# Tuning an antibody Fv against a Marinobacter IS200 family transposase

The target, an IS200 family transposase from Marinobacter: MPRTQRFCPAGIPQHIVQRGNNRQVIFRGNSDQAFYTNLMKNYAEEHRVSLHAWVLMDNHVHFLATPETDKSISLFMQAIGRRYVRYFNRRYDRTGSLWEGRFPLCQPSCPVGGFA

The starting Fv, with heavy (HC) and light (LC) chains each numbered sequentially: VH: EVQLQESGPSLVKPSQTLSLTCSVTGDSITDNLWSWIRKFPGNKLEYMGYIIDNDYIAYHPSLKSRISITRDTSKNQHYLQLSSVTTEDTATYYCANNFPKYWGEGTLVTVSA VL: DIVLTQSPATLSVTPGDSVSLSCRASQSVGSNLHWYQQKSHESPRLLIKYVSKLDSGIPSRFSGSGSGTDFTLSINSVETEDFGMYFCQQDSTPHFTFGGGTKLEIK

The two are predicted to dock like this:
Amino acid sequence: MPRTQRFCPAGIPQHIVQRGNNRQVIFRGNSDQAFYTNLMKNYAEEHRVSLHAWVLMDNHVHFLATPETDKSISLFMQAIGRRYVRYFNRRYDRTGSLWEGRFPLCQPSCPVGGFA
Amino acid sequence: EVQLQESGPSLVKPSQTLSLTCSVTGDSITDNLWSWIRKFPGNKLEYMGYIIDNDYIAYHPSLKSRISITRDTSKNQHYLQLSSVTTEDTATYYCANNFPKYWGEGTLVTVSA
Amino acid sequence: DIVLTQSPATLSVTPGDSVSLSCRASQSVGSNLHWYQQKSHESPRLLIKYVSKLDSGIPSRFSGSGSGTDFTLSINSVETEDFGMYFCQQDSTPHFTFGGGTKLEIK
């Protein structure tokens, strides 16, 4: 598994997108979004990420977030992605991965970071 | 293979706290959604609430001031507490897993003076 | 709250009849709609999950359809063991809710 990361510099707001594999649905209802939001709160605090805005879509998520460290966003997205997959798989009798790609992609851009 | 069993008192007086235990065998209670559901006289079902992991909990809004759902992973059990009961809380109480597929046998709790 | 309205409240039929039970949601539940059967003195039994997927061991005479707010449970050629209560349930939006139930009884 490659470990190369895009640079997400501390203190610089980023626009982050994470998608389901083959555009599959990652939230089948508001209860899944409620659990994901709880994970967002907990892992943002743990990994020192300031969440400014987010949108939870049926098959992808968007964040506007500022990392406190150069690794904060990568650790946050990795943690939430793994935990949510366990929940989703248990709830919907699935196995395997849910997310497109092995880890979230971060790209700085002004004034909105990230890419689709 | 997954089995759930409710235990607790069958008779509770008004204003007391109803406490029930759900014992789970055949699956771990971690990483799962675990629920309490009750059936009133007249065949009406109410989803009382559920717990996921340690701390994510959702309750029926009308019960929020009186209900607590908790768990003990070392015993593979989860618990219902309902405070300040009235005769309107007389029901058959079920524990259940996600969505739910597996249900306990149910326990009738009567609230009576 | 998402209110699930089941109709009819009671349905009287003769074994061999084919029937349809309705569940209407006050707002969309997508495909997070499940159907349960409950016979006297038993726990509820999952029949159909996610609108139309039969649970393991459920006879093929049961089927489900619908989307969004309008859902139907169909029983093709009712058998004597099918009499009892039927509930729809949504797990799209917390708190989760059940319908009021339909009683299927012998005519």

All structures and changes in binding described here were computed, not measured.

## Trial 1

LC N32H with LC S92F boosted predicted affinity. In CDR-L1, histidine preserved the packing on target R28 and the hydrogen bond to target Y92. In CDR-L3, phenylalanine kept the backbone pairing with target N30 and S31 and added packing on G29 and N30, a plausible source of the gain. The pair became the reference.

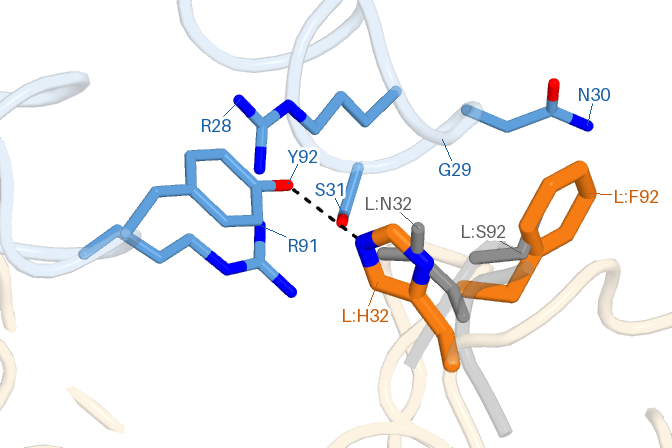
LC S92F and N32H near target R28–S31 and Y92, with old side chains gray, new ones orange and target residues blue. These views use one predicted model apiece and draw its polar contacts as dashes; the text counts only contacts that most of the models share.

## Trial 2

LC F92P with LC P94G brought a large loss in predicted binding. Proline, which has no backbone NH, retained only the pairing with target N30, while glycine gave up packing on target N30, S31 and A34. Either could have loosened CDR-L3.

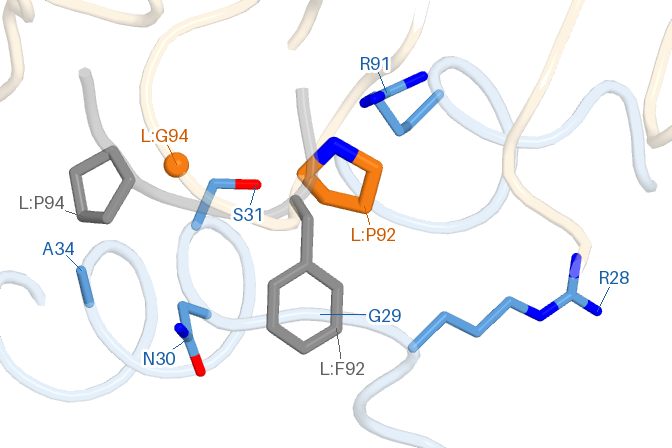
LC F92P and P94G beside target G29, N30, S31 and A34.

## Trial 3

With HC D31G and LC T93R, binding was predicted to suffer. Glycine removed a CDR-H1 salt bridge to target R86, and the arginine's new packing on target N30 apparently did not compensate.

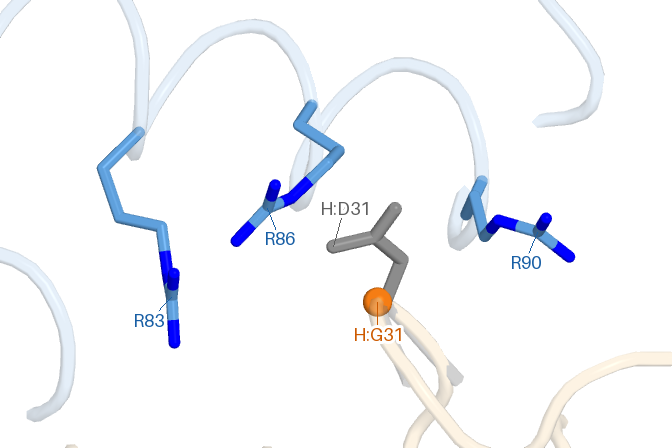
HC D31G near target R83, R86 and R90.

## Trial 4

For HC D55R with LC S31D, expected binding was stronger than the reference's. In CDR-H2, the aspartate had only grazed the target. Arginine reached a salt bridge with target E46, packed on N42 and hydrogen-bonded to N38 through its backbone. LC D31 turned an idle position into a salt bridge with target R28. Both suited the local charge, and both were kept.

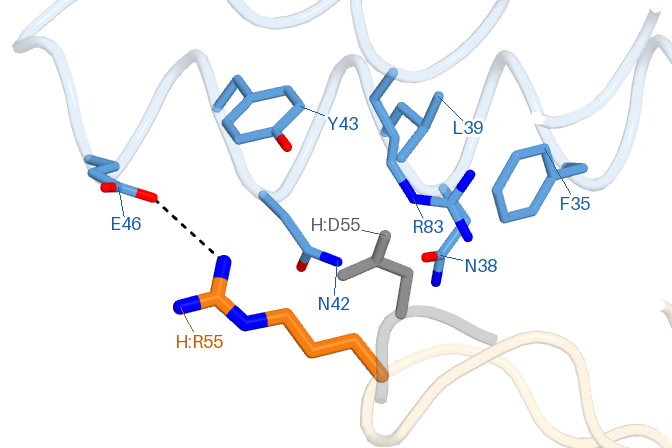
HC D55R beside target N38, N42 and E46.

## Trial 5

Given HC N32L and LC P94G, the Fv was predicted to bind far less strongly. Leucine packed on target R90 as asparagine had, but glycine lost its hold on target S31, as did nearby LC F96. This second large drop involving P94G suggested that CDR-L3 needed a side chain there, although the substitution was never tested alone.

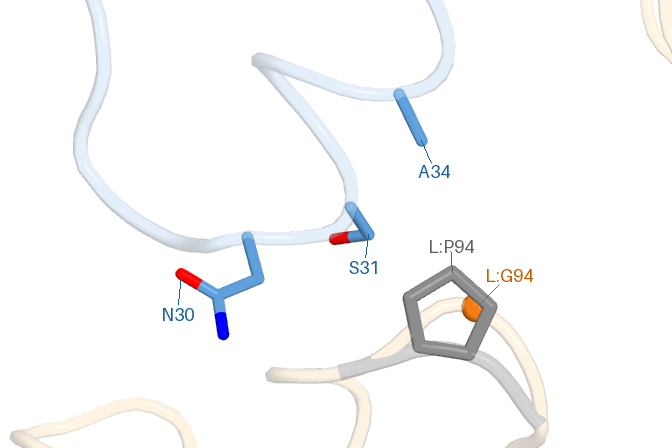
LC P94G beside target N30, S31 and A34.

## Trial 6

HC Y56D, HC N98K and LC H32D made the Fv a much weaker predicted binder, with no reliable docking arrangement. Previously, HC Y56 had rested on target A34, F35 and N38, HC N98 had bonded to the backbone of target R91, and LC H32 had engaged target R28 and Y92. Trading two rings for small charged groups may have cost too much packing.

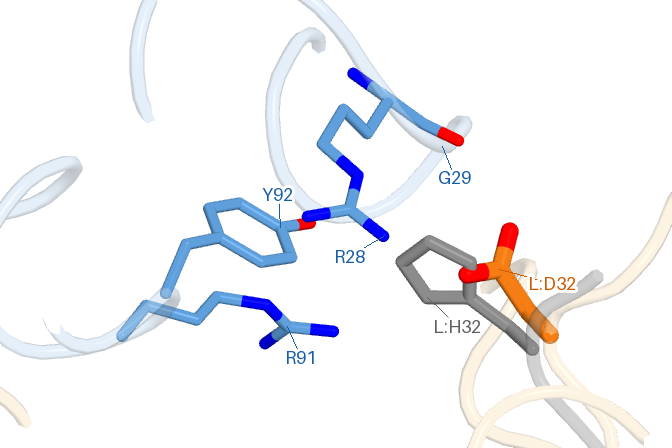
LC H32D, overlaid on the reference pose, near target R28 and Y92.

## Trial 7

HC I52K with LC F92K sharply compromised predicted affinity, and the complex could not be placed with confidence. Isoleucine had lain against target F35 and Y87, and phenylalanine against target G29 and N30. Lysines probably suited these packing roles poorly, especially on an arginine-rich surface.

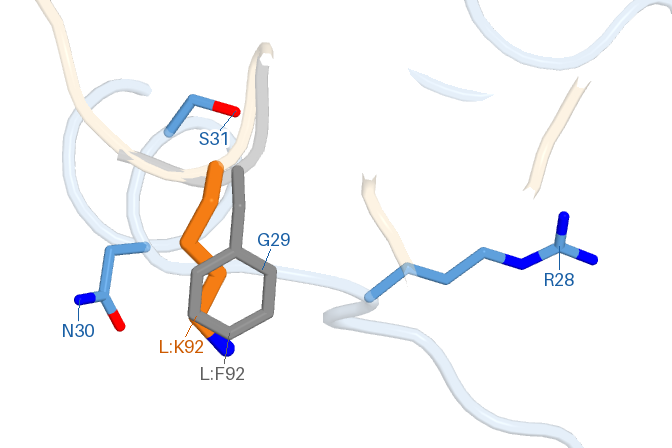
LC F92K near target R28–S31.

## Trial 8

HC W34S, HC I52L and LC G30R together produced a gain in predicted binding. Leucine maintained the packing on target F35 and Y87 and added a backbone hydrogen bond to R83. LC R30 bonded to the backbone of target R28, where glycine had made no lasting contact.

HC 34 engaged the target neither before nor after, but HC F99 in CDR-H3 now packed on target Y87, R90 and R91. The credit could not be divided, and all three entered the reference.

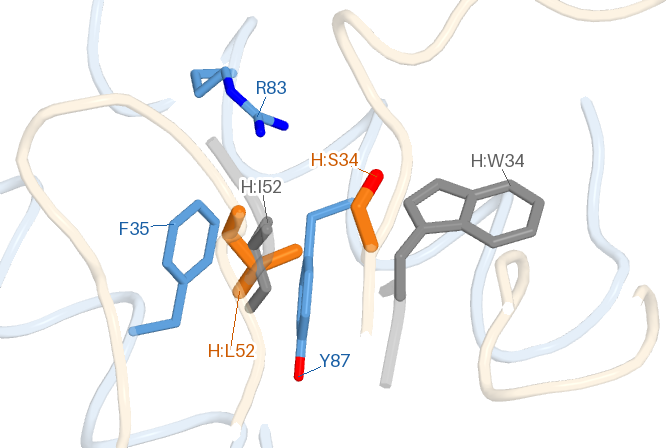
HC I52L and W34S with target F35, R83 and Y87.

## Trial 9

With HC L52E and LC F92L, modelled binding was badly compromised. Glutamate still lay against target F35 and Y87, putting a charge on an aromatic patch, and lost the bond to R83. Leucine kept the backbone bonds at LC 92 but stopped packing on target N30. HC F99 also lost its packing, so the damage seemed to spread.

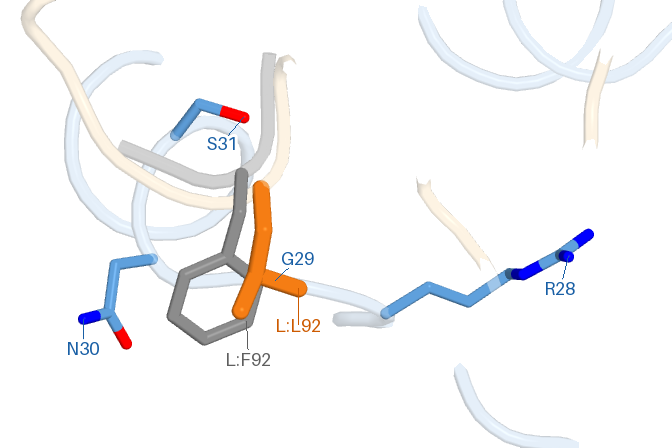
LC F92L beside target G29, N30 and S31.

## Trial 10

For HC N98S with LC T93N, expected binding was about on par with the reference's. Both residues at HC 98 merely brushed target R90. LC N93 added a hydrogen bond to target N30 without evident benefit, and the reference stayed unchanged.

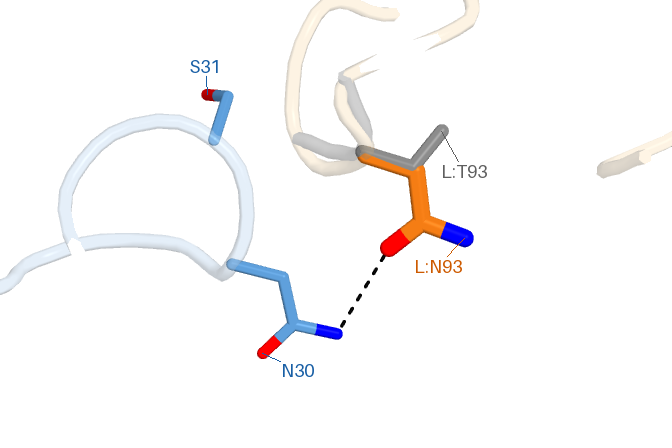
LC T93N beside target N30 and S31.

## Trial 11

Carrying HC S28Y and HC F99W, the Fv was predicted to bind about as strongly. Tyrosine, like serine, hardly reached target R90. Tryptophan kept the packing on target Y87 and R91 but not R90, so a larger ring seemed tolerable. Neither was adopted.

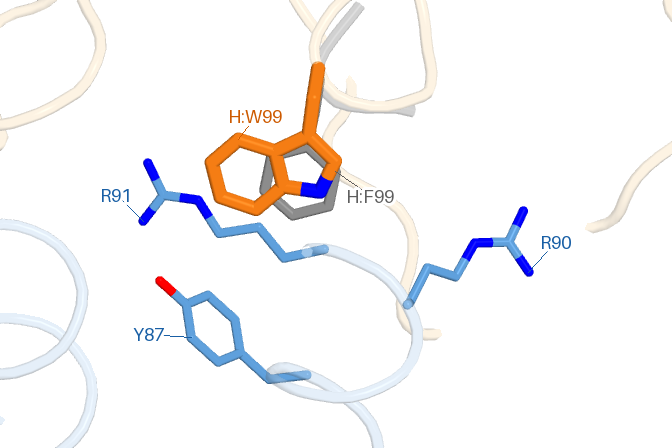
HC F99W among target Y87, R90 and R91.

## Trial 12

HC D31N, HC L52Y and LC H32A made the Fv a weaker predicted binder. Asparagine still touched target R86 but could not form the salt bridge, echoing trial 3. Tyrosine packed on target F35 and Y87 but lost the bond to R83, and alanine abandoned target R28 and Y92. Any of these losses could have contributed.

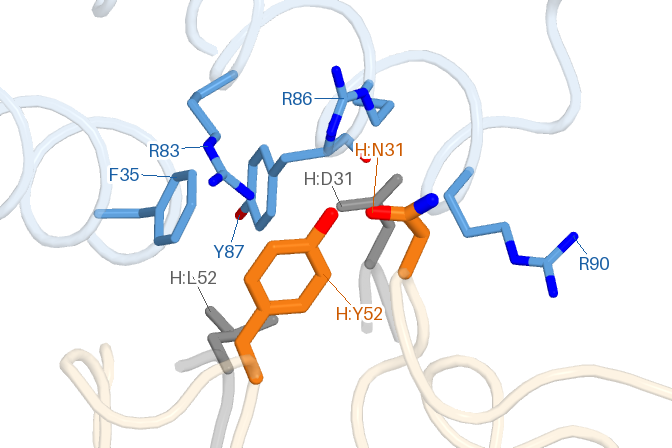
HC L52Y and D31N near target F35, R83, R86 and Y87.

## Trial 13

LC F92Y with LC P94I left predicted affinity roughly unchanged. Tyrosine preserved phenylalanine's contacts and added a hydrogen bond to target N30. Isoleucine lost target S31 but still packed on A34, suggesting that proline itself was not essential. The reference stood.

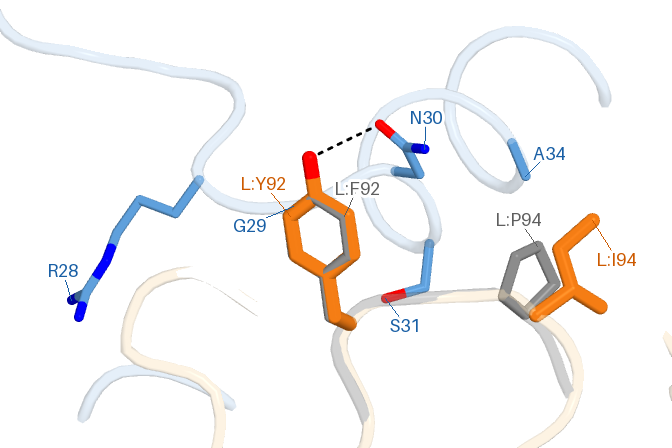
LC F92Y and P94I beside target G29, N30, S31 and A34.

## Trial 14

HC P100G with LC F92Y made little difference to predicted binding and was not carried forward. HC 100 had no stable target contact either way, although neighboring HC F99 slipped off target R90. Tyrosine's extra bond to target N30 again came with no net gain.

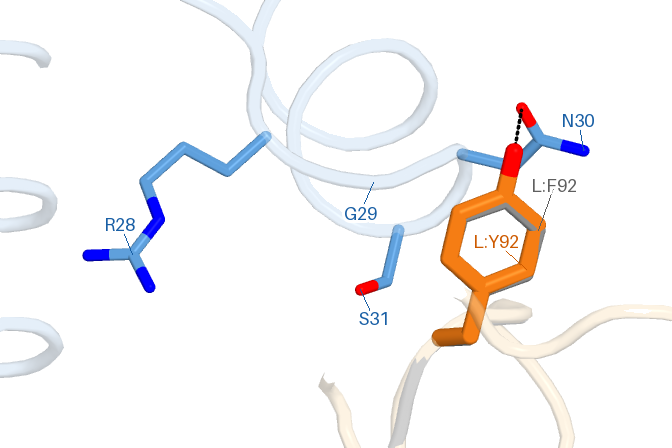
LC F92Y beside target R28–S31.

## Trial 15

With HC T30K, HC P100G and LC H32N, modelled binding was largely untouched, and the reference remained. HC 30 still only skimmed target R83, and HC 100 stayed out of contact. Restoring asparagine at LC 32 weakened the contacts with target R28 and Y92, while LC R30 gained a salt bridge to target D58. Histidine therefore seemed dispensable in this setting.

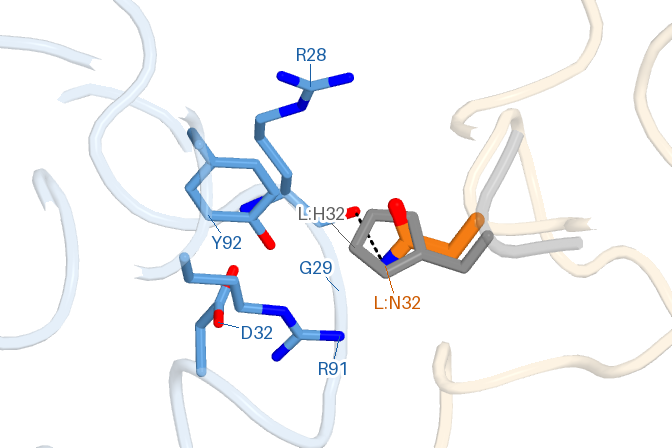
LC H32N near target R28, R91 and Y92.

## Trial 16

For HC D53N, LC R30S and LC Y50W, expected binding was weaker than the reference's. HC 53 remained marginal, while serine lost the bond to the backbone of target R28. In CDR-L2, tryptophan packed on target R91, Y92 and D93 but gave up tyrosine's hydrogen bond to the R91 backbone. HC R55 also switched from target E46 to E45. The lost backbone bonds may have outweighed the added packing.

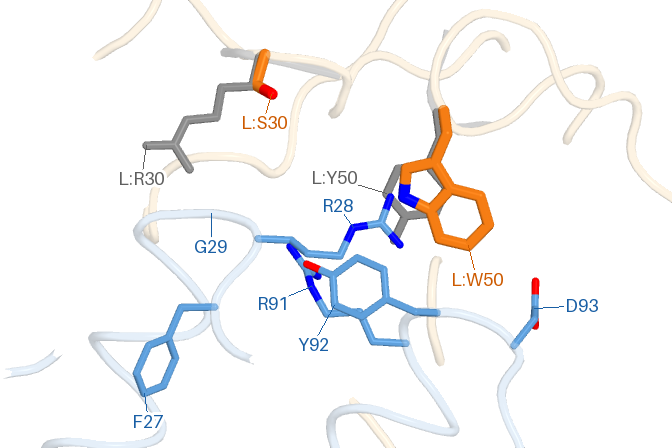
LC Y50W and R30S near target R28, R91, Y92 and D93.

## What this target wants

The best design came from trial 8 and combined HC W34S, I52L and D55R with LC G30R, S31D, N32H and S92F. It was predicted to bind far better than the starting Fv, with a confidently modelled interface.

Its sequence: VH: EVQLQESGPSLVKPSQTLSLTCSVTGDSITDNLSSWIRKFPGNKLEYMGYILDNRYIAYHPSLKSRISITRDTSKNQHYLQLSSVTTEDTATYYCANNFPKYWGEGTLVTVSA VL: DIVLTQSPATLSVTPGDSVSLSCRASQSVRDHLHWYQQKSHESPRLLIKYVSKLDSGIPSRFSGSGSGTDFTLSINSVETEDFGMYFCQQDFTPHFTFGGGTKLEIK

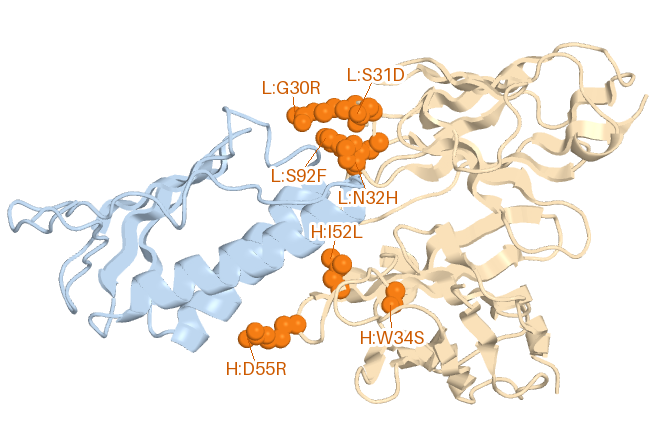
The final complex, with the target pale blue, the Fv pale orange and substituted side chains as orange spheres.

The predictions favored matching local charge. Aspartates at HC 27, HC 31, LC 31 and LC 91 paired with target R90, R86, R28 and R91, respectively, while HC R55 and LC K49 met target E46 and D93.

For packing, they favored an aliphatic residue at HC 52 against target F35 and Y87, with aromatics at HC 56 and HC 99. Along the target's R28–A34 stretch, they favored phenylalanine or tyrosine at LC 92 with its backbone pairing intact, and proline or isoleucine at LC 94. LC R30 and LC Y50 supplied hydrogen bonds to the target backbone.

Although substitutions were always tested in groups, the predictions argued against charge at HC 52, glycine at LC 94, removing the acid at HC 31, and replacing the rings at HC 56 or LC 92 with non-aromatic residues.